# Side-chain replacements in a minibinder against a BadM/Rrf2 regulator

The site on this Burkholderiaceae BadM/Rrf2 family transcriptional regulator posed a mixed chemical problem. Aromatic rings lay among polar and charged side chains, beside a loop with accessible backbone groups, so a binder had to cover nonpolar surface while accommodating its polar neighbours.

Target sequence: MKSTKFVTCCYIMSFVAAHAPQQLSTATIAKWVDTHAARARQLVSLLVKAELLKSVRGGAGGVMLNRKPTQITLFDIYVAAGDTDSSFFHIDNPFSAWSDHCSVHDVLVGVRADVAKQARKSLKAVKLSDVFVPWSEMASDR

Starting 76-residue minibinder: MSKEERQENLLVFQMKFSLSYFKALREFIELKGEDSKEVRKEFRRRFRKVPNEGVKEFKKTQDKSLFKKYLKKLFE

Backbone model:
């Protein structure tokens, strides 16, 4: 199974956060998440659009965090990545007009809603700050 | 190896410690058998000292295996 956009975005966000305060180029990001440069640019664009990252214009180029790591949840990254197929199975049955009215359909809809609710709760419980400590805090001679 | 490549490798070396902090902390607490203020303070002290020693050697050698070596040293 290929890595989802969500998972790759989590690594991108963790990379940028751990690299702070230095900006990180999309070329470096592509290398570190082992993906094609075009795909890395696509995913970075999604994260910039969601205001989790900001682009830095000028000679250096690259991206930086746009929010504090304590203010970014894995759910924020999940939404930004646009993995709308986060439902764990498809329920649509385009060949049965009756399925919308049967007990099996209702049960499956309910189970999917419960799973999605629990997944959302789990994702909101984890902050980006929970996965790293900035090197600057470790390099301090205080 | 270019100057830029050496600097990128150093940043990656440092970043690996940044990203492994909390897992190493959990393992350290498990090793000590308690989750106390004193255990956490000792871990923070080690995690400031030991990776910095690794950085000094990494700057000289560019030896990527040093990450595992110095990560292990946290528990010694």
């Amino acid at each position: 199974m290929k890595s989802t956009k969500f998972v790759t975005c989590c690594y991108i966000m963790s990379f940028v956060a751990a690299h702070a305060p230095q900006q990180l180029s999309t070329a470096t990001i592509a290398k570190w998440v082992d993906t094609h440069a075009a795909r890395a640019r696509q995913l970075v664009s999604l994260l910039v659009k969601a205001e989790l990252l900001k682009s830095v214009r000028g000679g250096a180029g690259g991206v930086m965090l746009n929010r504090k790591p304590t203010q970014i949840t894995l759910f924020d990254i999940y939404v930004a990545a646009g993995d709308t197929d986060s439902s764990f199975f498809h329920i649509d049955n385009p060949f049965s007009a009756w399925s919308d009215h049967c007990s099996v359909h209702d049960v499956l809809v309910g189970v999917r809603a419960d799973v999605a609710k629990q997944a959302r709760k789990s994702l909101k419980a984890v902050k980006l700050s929970d996965v790293f400590v900035p090197w600057s805090e470790m390099a301090s001679d205080r | 190896m270019s100057k830029e490549e050496r600097q990128e490798n150093l940043l990656v070396f440092q970043m690996k410690f940044s990203l492994s902090y909390f897992k190493a902390l959990r393992e350290f607490i498990e090793l000590k058998g308690e989750d106390s203020k004193e255990v956490r303070k000792e871990f923070r002290r080690r995690f400031r000292k030991v990776p910095n020693e690794g950085v000094k050697e990494f700057k000289k050698t560019q030896d990527k295996s040093l990450f595992k070596k110095y990560l292990k040293k946290l528990f010694e």

All structures and binding effects were computed rather than measured.

Initially, binder helix 1 ran from target His19 and Trp32 to the loop around target Val133, while helix 2 met target Trp135 and Met138. Each round tested a binder replacement against the template, meaning the best design so far.

## 1. Arg44Lys

In the Arg44Lys variant, predicted binding was about as strong as in the template. Neither positively charged side chain made steady target contact from this helix 2 position, and the template stayed unchanged.

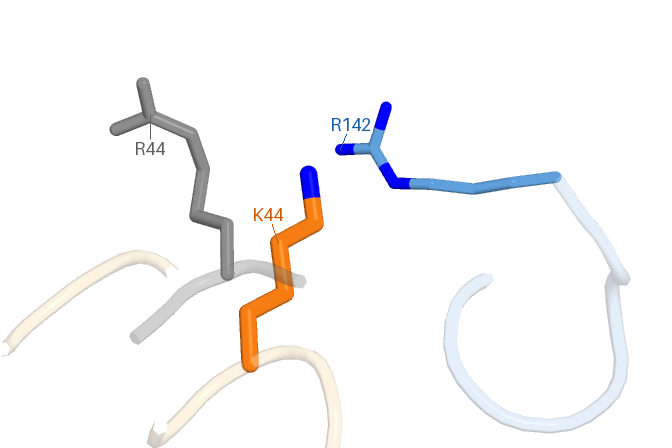
Arg44Lys near target Arg142, with the old side chain gray, the new one orange and the target blue. In every panel, a dashed line is a polar contact in that particular model; the description keeps to bonds found in a majority of the models.

## 2. Glu8Tyr

Glu8Tyr seemed to help predicted binding greatly and entered the template. On helix 1, glutamate had only grazed target Thr28 and Lys31. Tyrosine packed against both and against target Trp32, whose backbone it also hydrogen-bonded. Binder Leu11 gained a backbone hydrogen bond to target His19. An uncharged residue may have settled more readily here than a carboxylate, which is costly to strip of water.

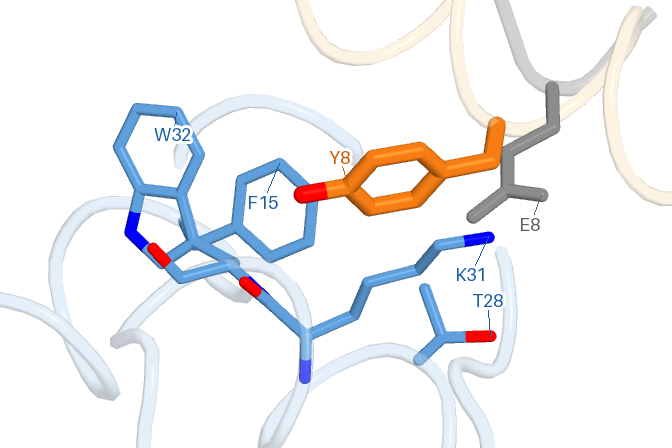
Glu8Tyr with target Phe15, Thr28, Lys31 and Trp32.

## 3. Phe17Gly

The predicted binding outcome for Phe17Gly was a large loss, so phenylalanine stayed. Its ring, on helix 1, had rested against target Trp135, whereas the variant could not be placed reliably. Glycine probably both removed that packing and loosened the helix.

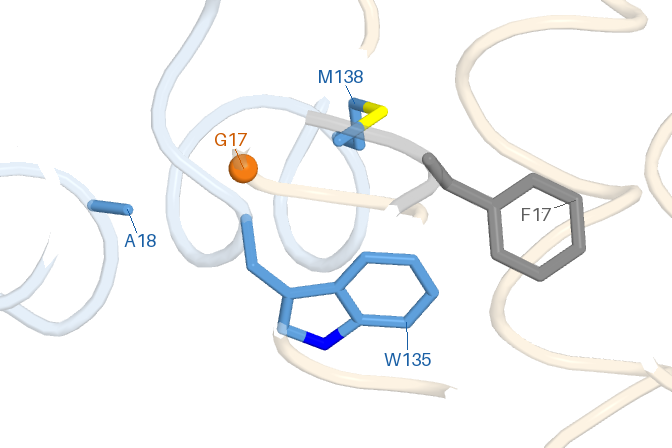
Phe17Gly laid onto the template's pose, with target Ala18, Trp135 and Met138.

## 4. Met15Gly

Set against the template, Met15Gly showed superior predicted binding and was carried forward. Methionine had reached from helix 1 to target Ser14, Phe15, Ala18 and Trp32; glycine merely brushed target His19. However, binder Ser18 and Leu19 gained packing against target Ala18, and Leu19 also against target Ser14. Removing bulk may have let the helix seat better, outweighing losses that included binder Ser18's hydrogen bond to target Trp135.

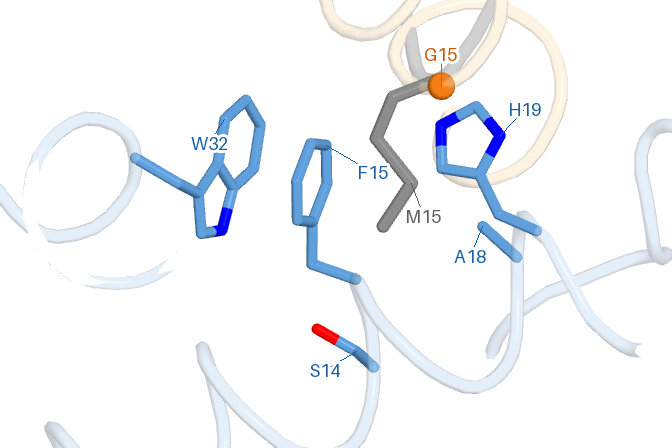
Met15Gly with target Ser14, Phe15, Ala18, His19 and Trp32.

## 5. Val55Ile

With Val55Ile, the binder was predicted to bind less tightly, and valine was retained. Both side chains leaned on target Trp135 from helix 2, so the contacts did not explain the loss.

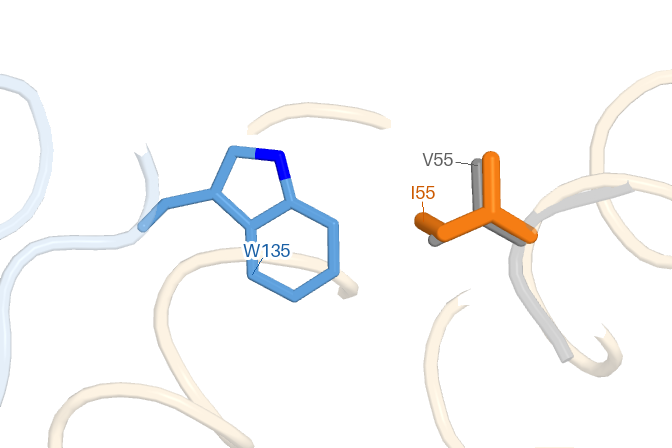
Val55Ile beside target Trp135.

## 6. Phe22Lys

When Phe22Lys was introduced, the modelled complex was about as tight as before, and the template stood. Lysine kept this helix 1 position's contacts with target Asp130, Val131 and Phe132, but missed target Val133. Its methylene chain plausibly substituted for much of the ring.

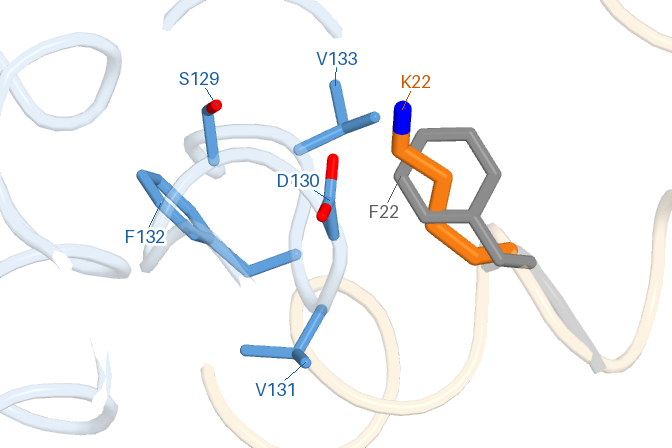
Phe22Lys along target Ser129 to Val133.

## 7. Arg44Lys

In the Arg44Lys variant of the updated template, computed binding strength was again essentially unchanged. Neither residue engaged the target consistently, and arginine remained.

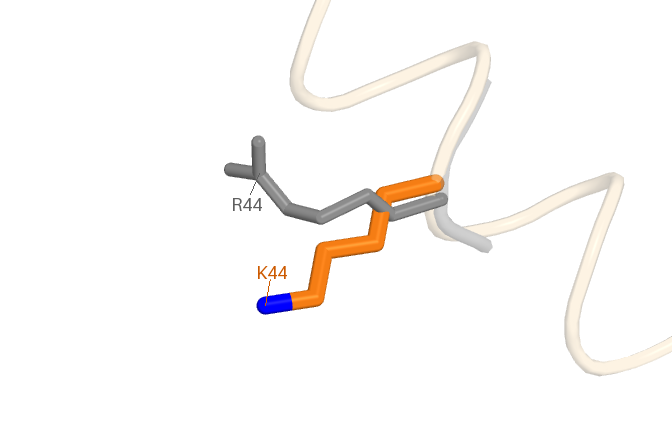
Arg44Lys, with no target residue close enough to draw.

## 8. Gln14Met

Gln14Met seemed to hurt predicted binding severely and was dropped. Methionine, like glutamine, contacted target Trp135 from helix 1. However, binder Asn52 lost both its packing against that tryptophan and its hydrogen bond to the backbone of target Ser140. A polar tip at position 14 may have helped organize the region where both helices met the target.

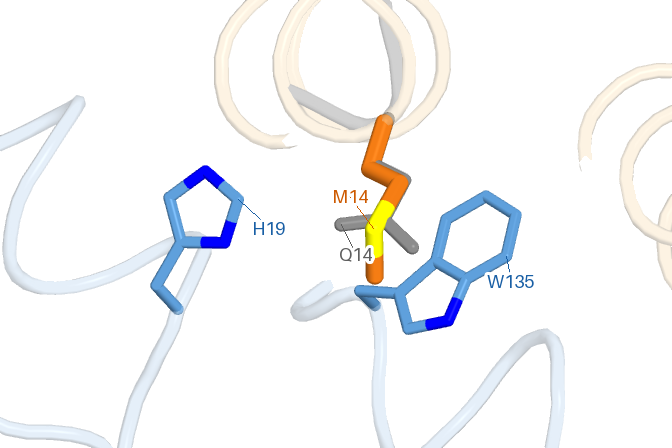
Gln14Met with target His19 and Trp135.

## 9. Ser18Phe

For Ser18Phe, the computed outcome was a large loss of binding, and serine stayed. This helix 1 serine had touched target Ala18 and hydrogen-bonded to the backbone of target Val133 through its own backbone and hydroxyl. The variant had no dependable bound arrangement. Phenylalanine lacked the hydroxyl and probably crowded the loop.

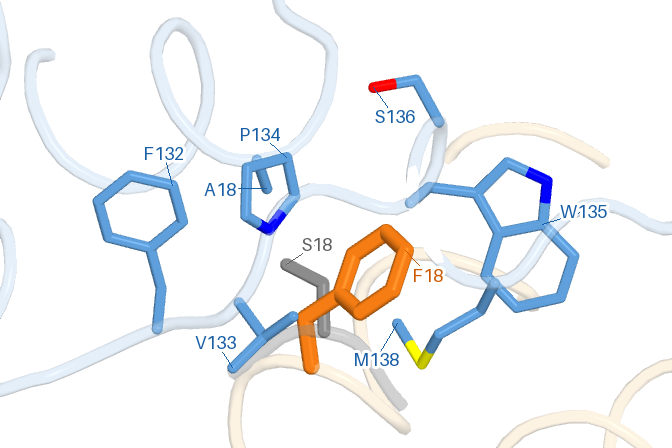
Ser18Phe laid onto the template's pose, with target Ala18, Phe132 to Ser136, and Met138.

## 10. Ser18Ala

Compared with the template, Ser18Ala was far inferior in predicted binding and was discarded. Again, no reliable placement emerged. Because alanine added no bulk, the missing hydroxyl and its bond to the backbone of target Val133 offered the likeliest explanation.

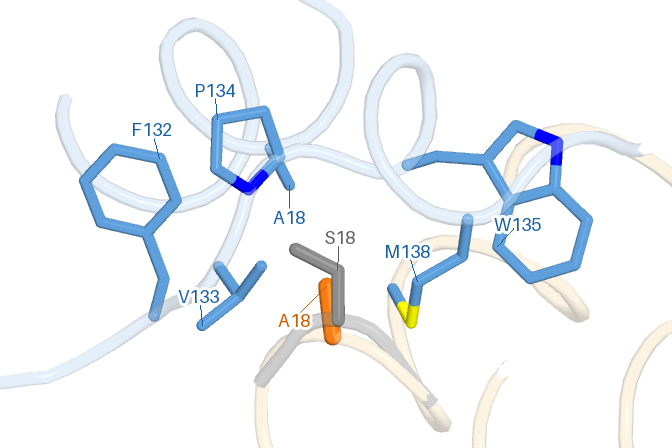
Ser18Ala laid onto the template's pose, with target Ala18, Phe132 to Trp135, and Met138.

## 11. Tyr8Ala

With Tyr8Ala, the modelled binder appeared to bind more tightly and became the template. Alanine kept the packing against target Thr28 and Lys31 but gave up tyrosine's hydrogen bonds to the backbone of target Lys31 and Trp32. Meanwhile, target Lys31 gained a salt bridge with binder Glu5 and contact with binder Val12, and binder Leu11 reached target Thr28.

The ring was therefore dispensable. Tyrosine and alanine may both have helped by removing glutamate's charge, with small, helix-favoring alanine also letting its neighbours approach.

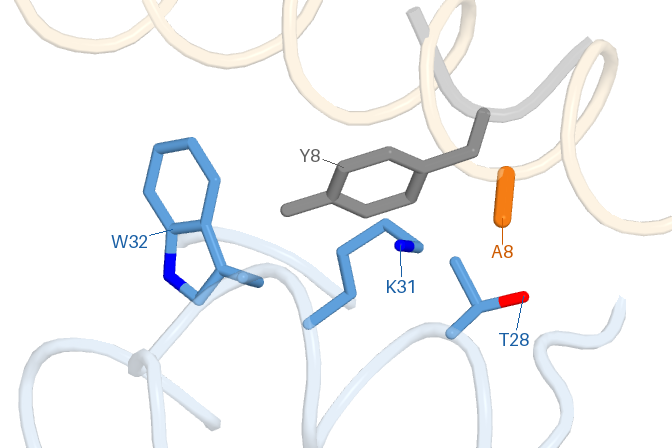
Tyr8Ala with target Thr28, Lys31 and Trp32.

## 12. Gln14Arg

Introducing Gln14Arg made little difference to the predicted tightness of the complex, so glutamine stayed. Both residues lay against target His19 and Trp135. Taken with the methionine result, this suggested that the position needed a polar end, whether neutral or positive.

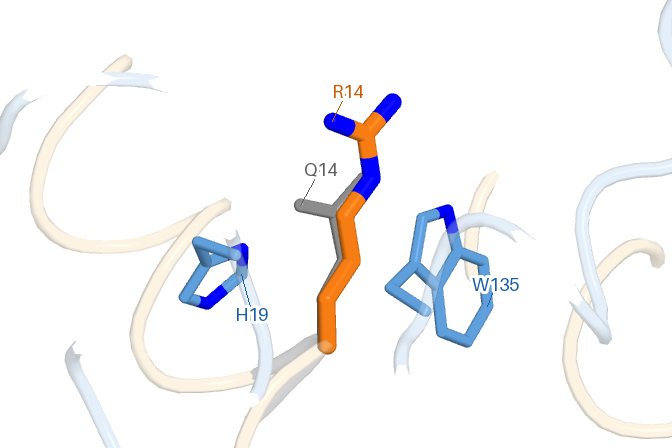
Gln14Arg with target His19 and Trp135.

## 13. Leu11Met

In the Leu11Met variant, expected binding roughly matched that of the template, which was kept. Methionine preserved this helix 1 position's backbone hydrogen bond to target His19 and its packing against target His19 and Thr28. It also reached target Leu24, and binder Arg48 gained a hydrogen bond to the backbone of target Glu137, without evident net benefit.

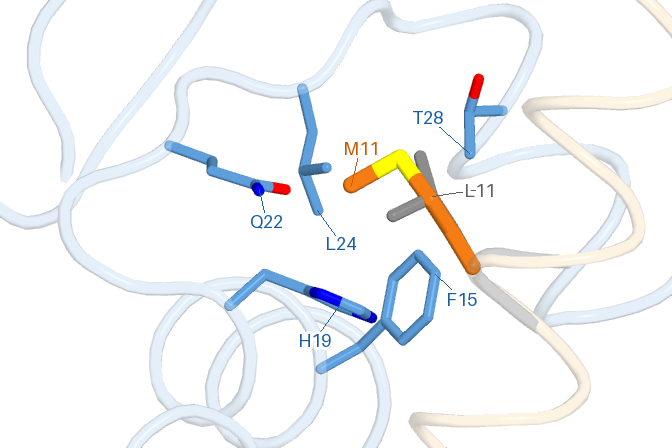
Leu11Met with target Phe15, His19, Gln22, Leu24 and Thr28.

## 14. Phe47Lys

Phe47Lys appeared to damage predicted binding badly and was not adopted. Phenylalanine on helix 2 had packed against target Met138, while the variant's position on the target was uncertain. A charge probably suited this nonpolar contact poorly, and losing the ring may also have disturbed the binder's fold.

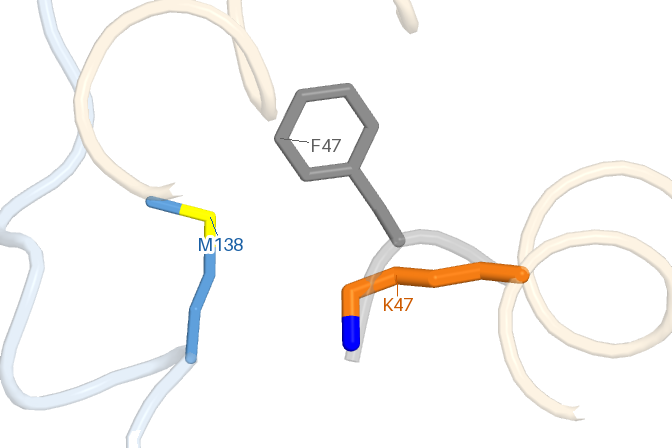
Phe47Lys laid onto the template's pose, with target Met138.

## 15. Asn9Gln

The predicted binding outcome for Asn9Gln was roughly neutral, leaving the template unchanged. Asparagine on helix 1 had hydrogen-bonded to and packed against target Lys31, which the longer glutamine only skimmed. That bond apparently contributed little, perhaps because water competed for it.

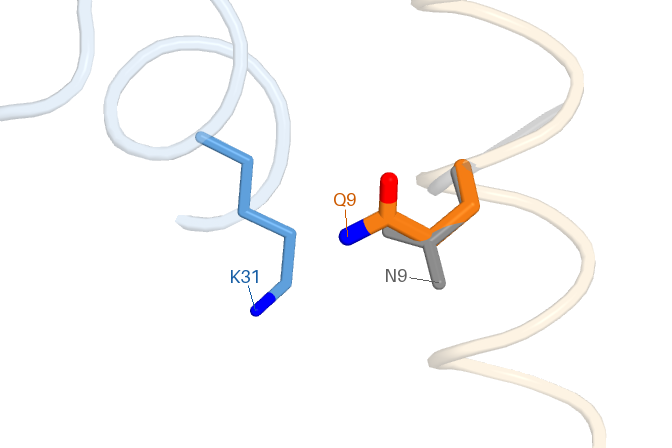
Asn9Gln beside target Lys31.

## 16. Ser18Ile

Against the template, Ser18Ile gave far inferior computed binding and was rejected. Serine's hydrogen bonds to the backbone of target Val133 and Trp135 disappeared, and the binder adopted a different pose, with isoleucine against target Tyr11. As with phenylalanine and alanine, losing the hydroxyl probably released an anchor.

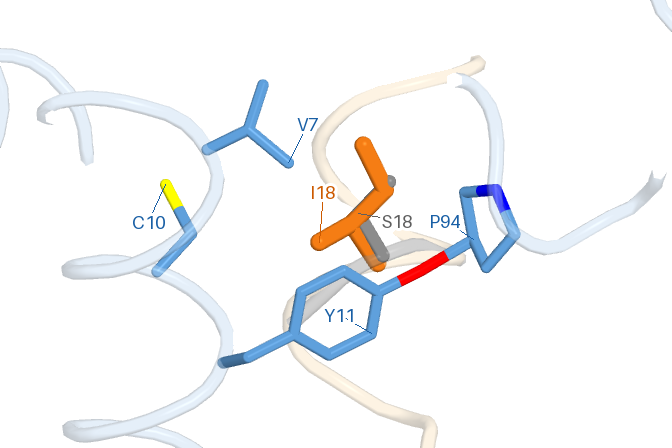
Ser18Ile, with the template laid onto the new pose near target Val7, Cys10, Tyr11 and Pro94.

## Final design and target preferences

The best design came from round 11 and carried Glu8Ala+Met15Gly relative to the start, which it far surpassed in predicted binding. Its interface was modelled with confidence.

Final sequence: MSKEERQANLLVFQGKFSLSYFKALREFIELKGEDSKEVRKEFRRRFRKVPNEGVKEFKKTQDKSLFKKYLKKLFE

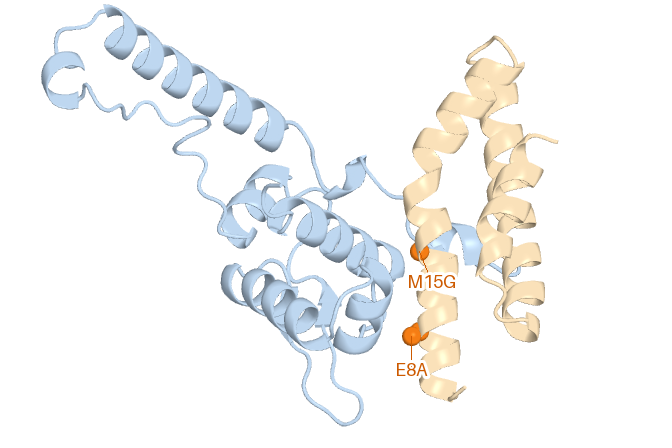
The final complex, with the target pale blue, the binder pale orange and side chains differing from the start as orange spheres.

The predictions favored a binder anchored by Ser18 to the target backbone at Val133 and Trp135, with binder Phe17 against target Trp135 and binder Phe47 against target Met138. Near that tryptophan, they preferred polar-tipped glutamine or arginine at binder position 14, and valine over isoleucine at 55. Small residues did best at binder positions 8 and 15, apparently letting neighbours engage the target helices, as in the salt bridge from binder Glu5 to target Lys31.

Binder positions 9, 11, 22 and 44 tolerated the replacements tried. The changes most clearly to avoid, by these predictions, were removing the hydroxyl at 18, exchanging the ring at 17 for glycine or at 47 for lysine, and placing methionine at 14.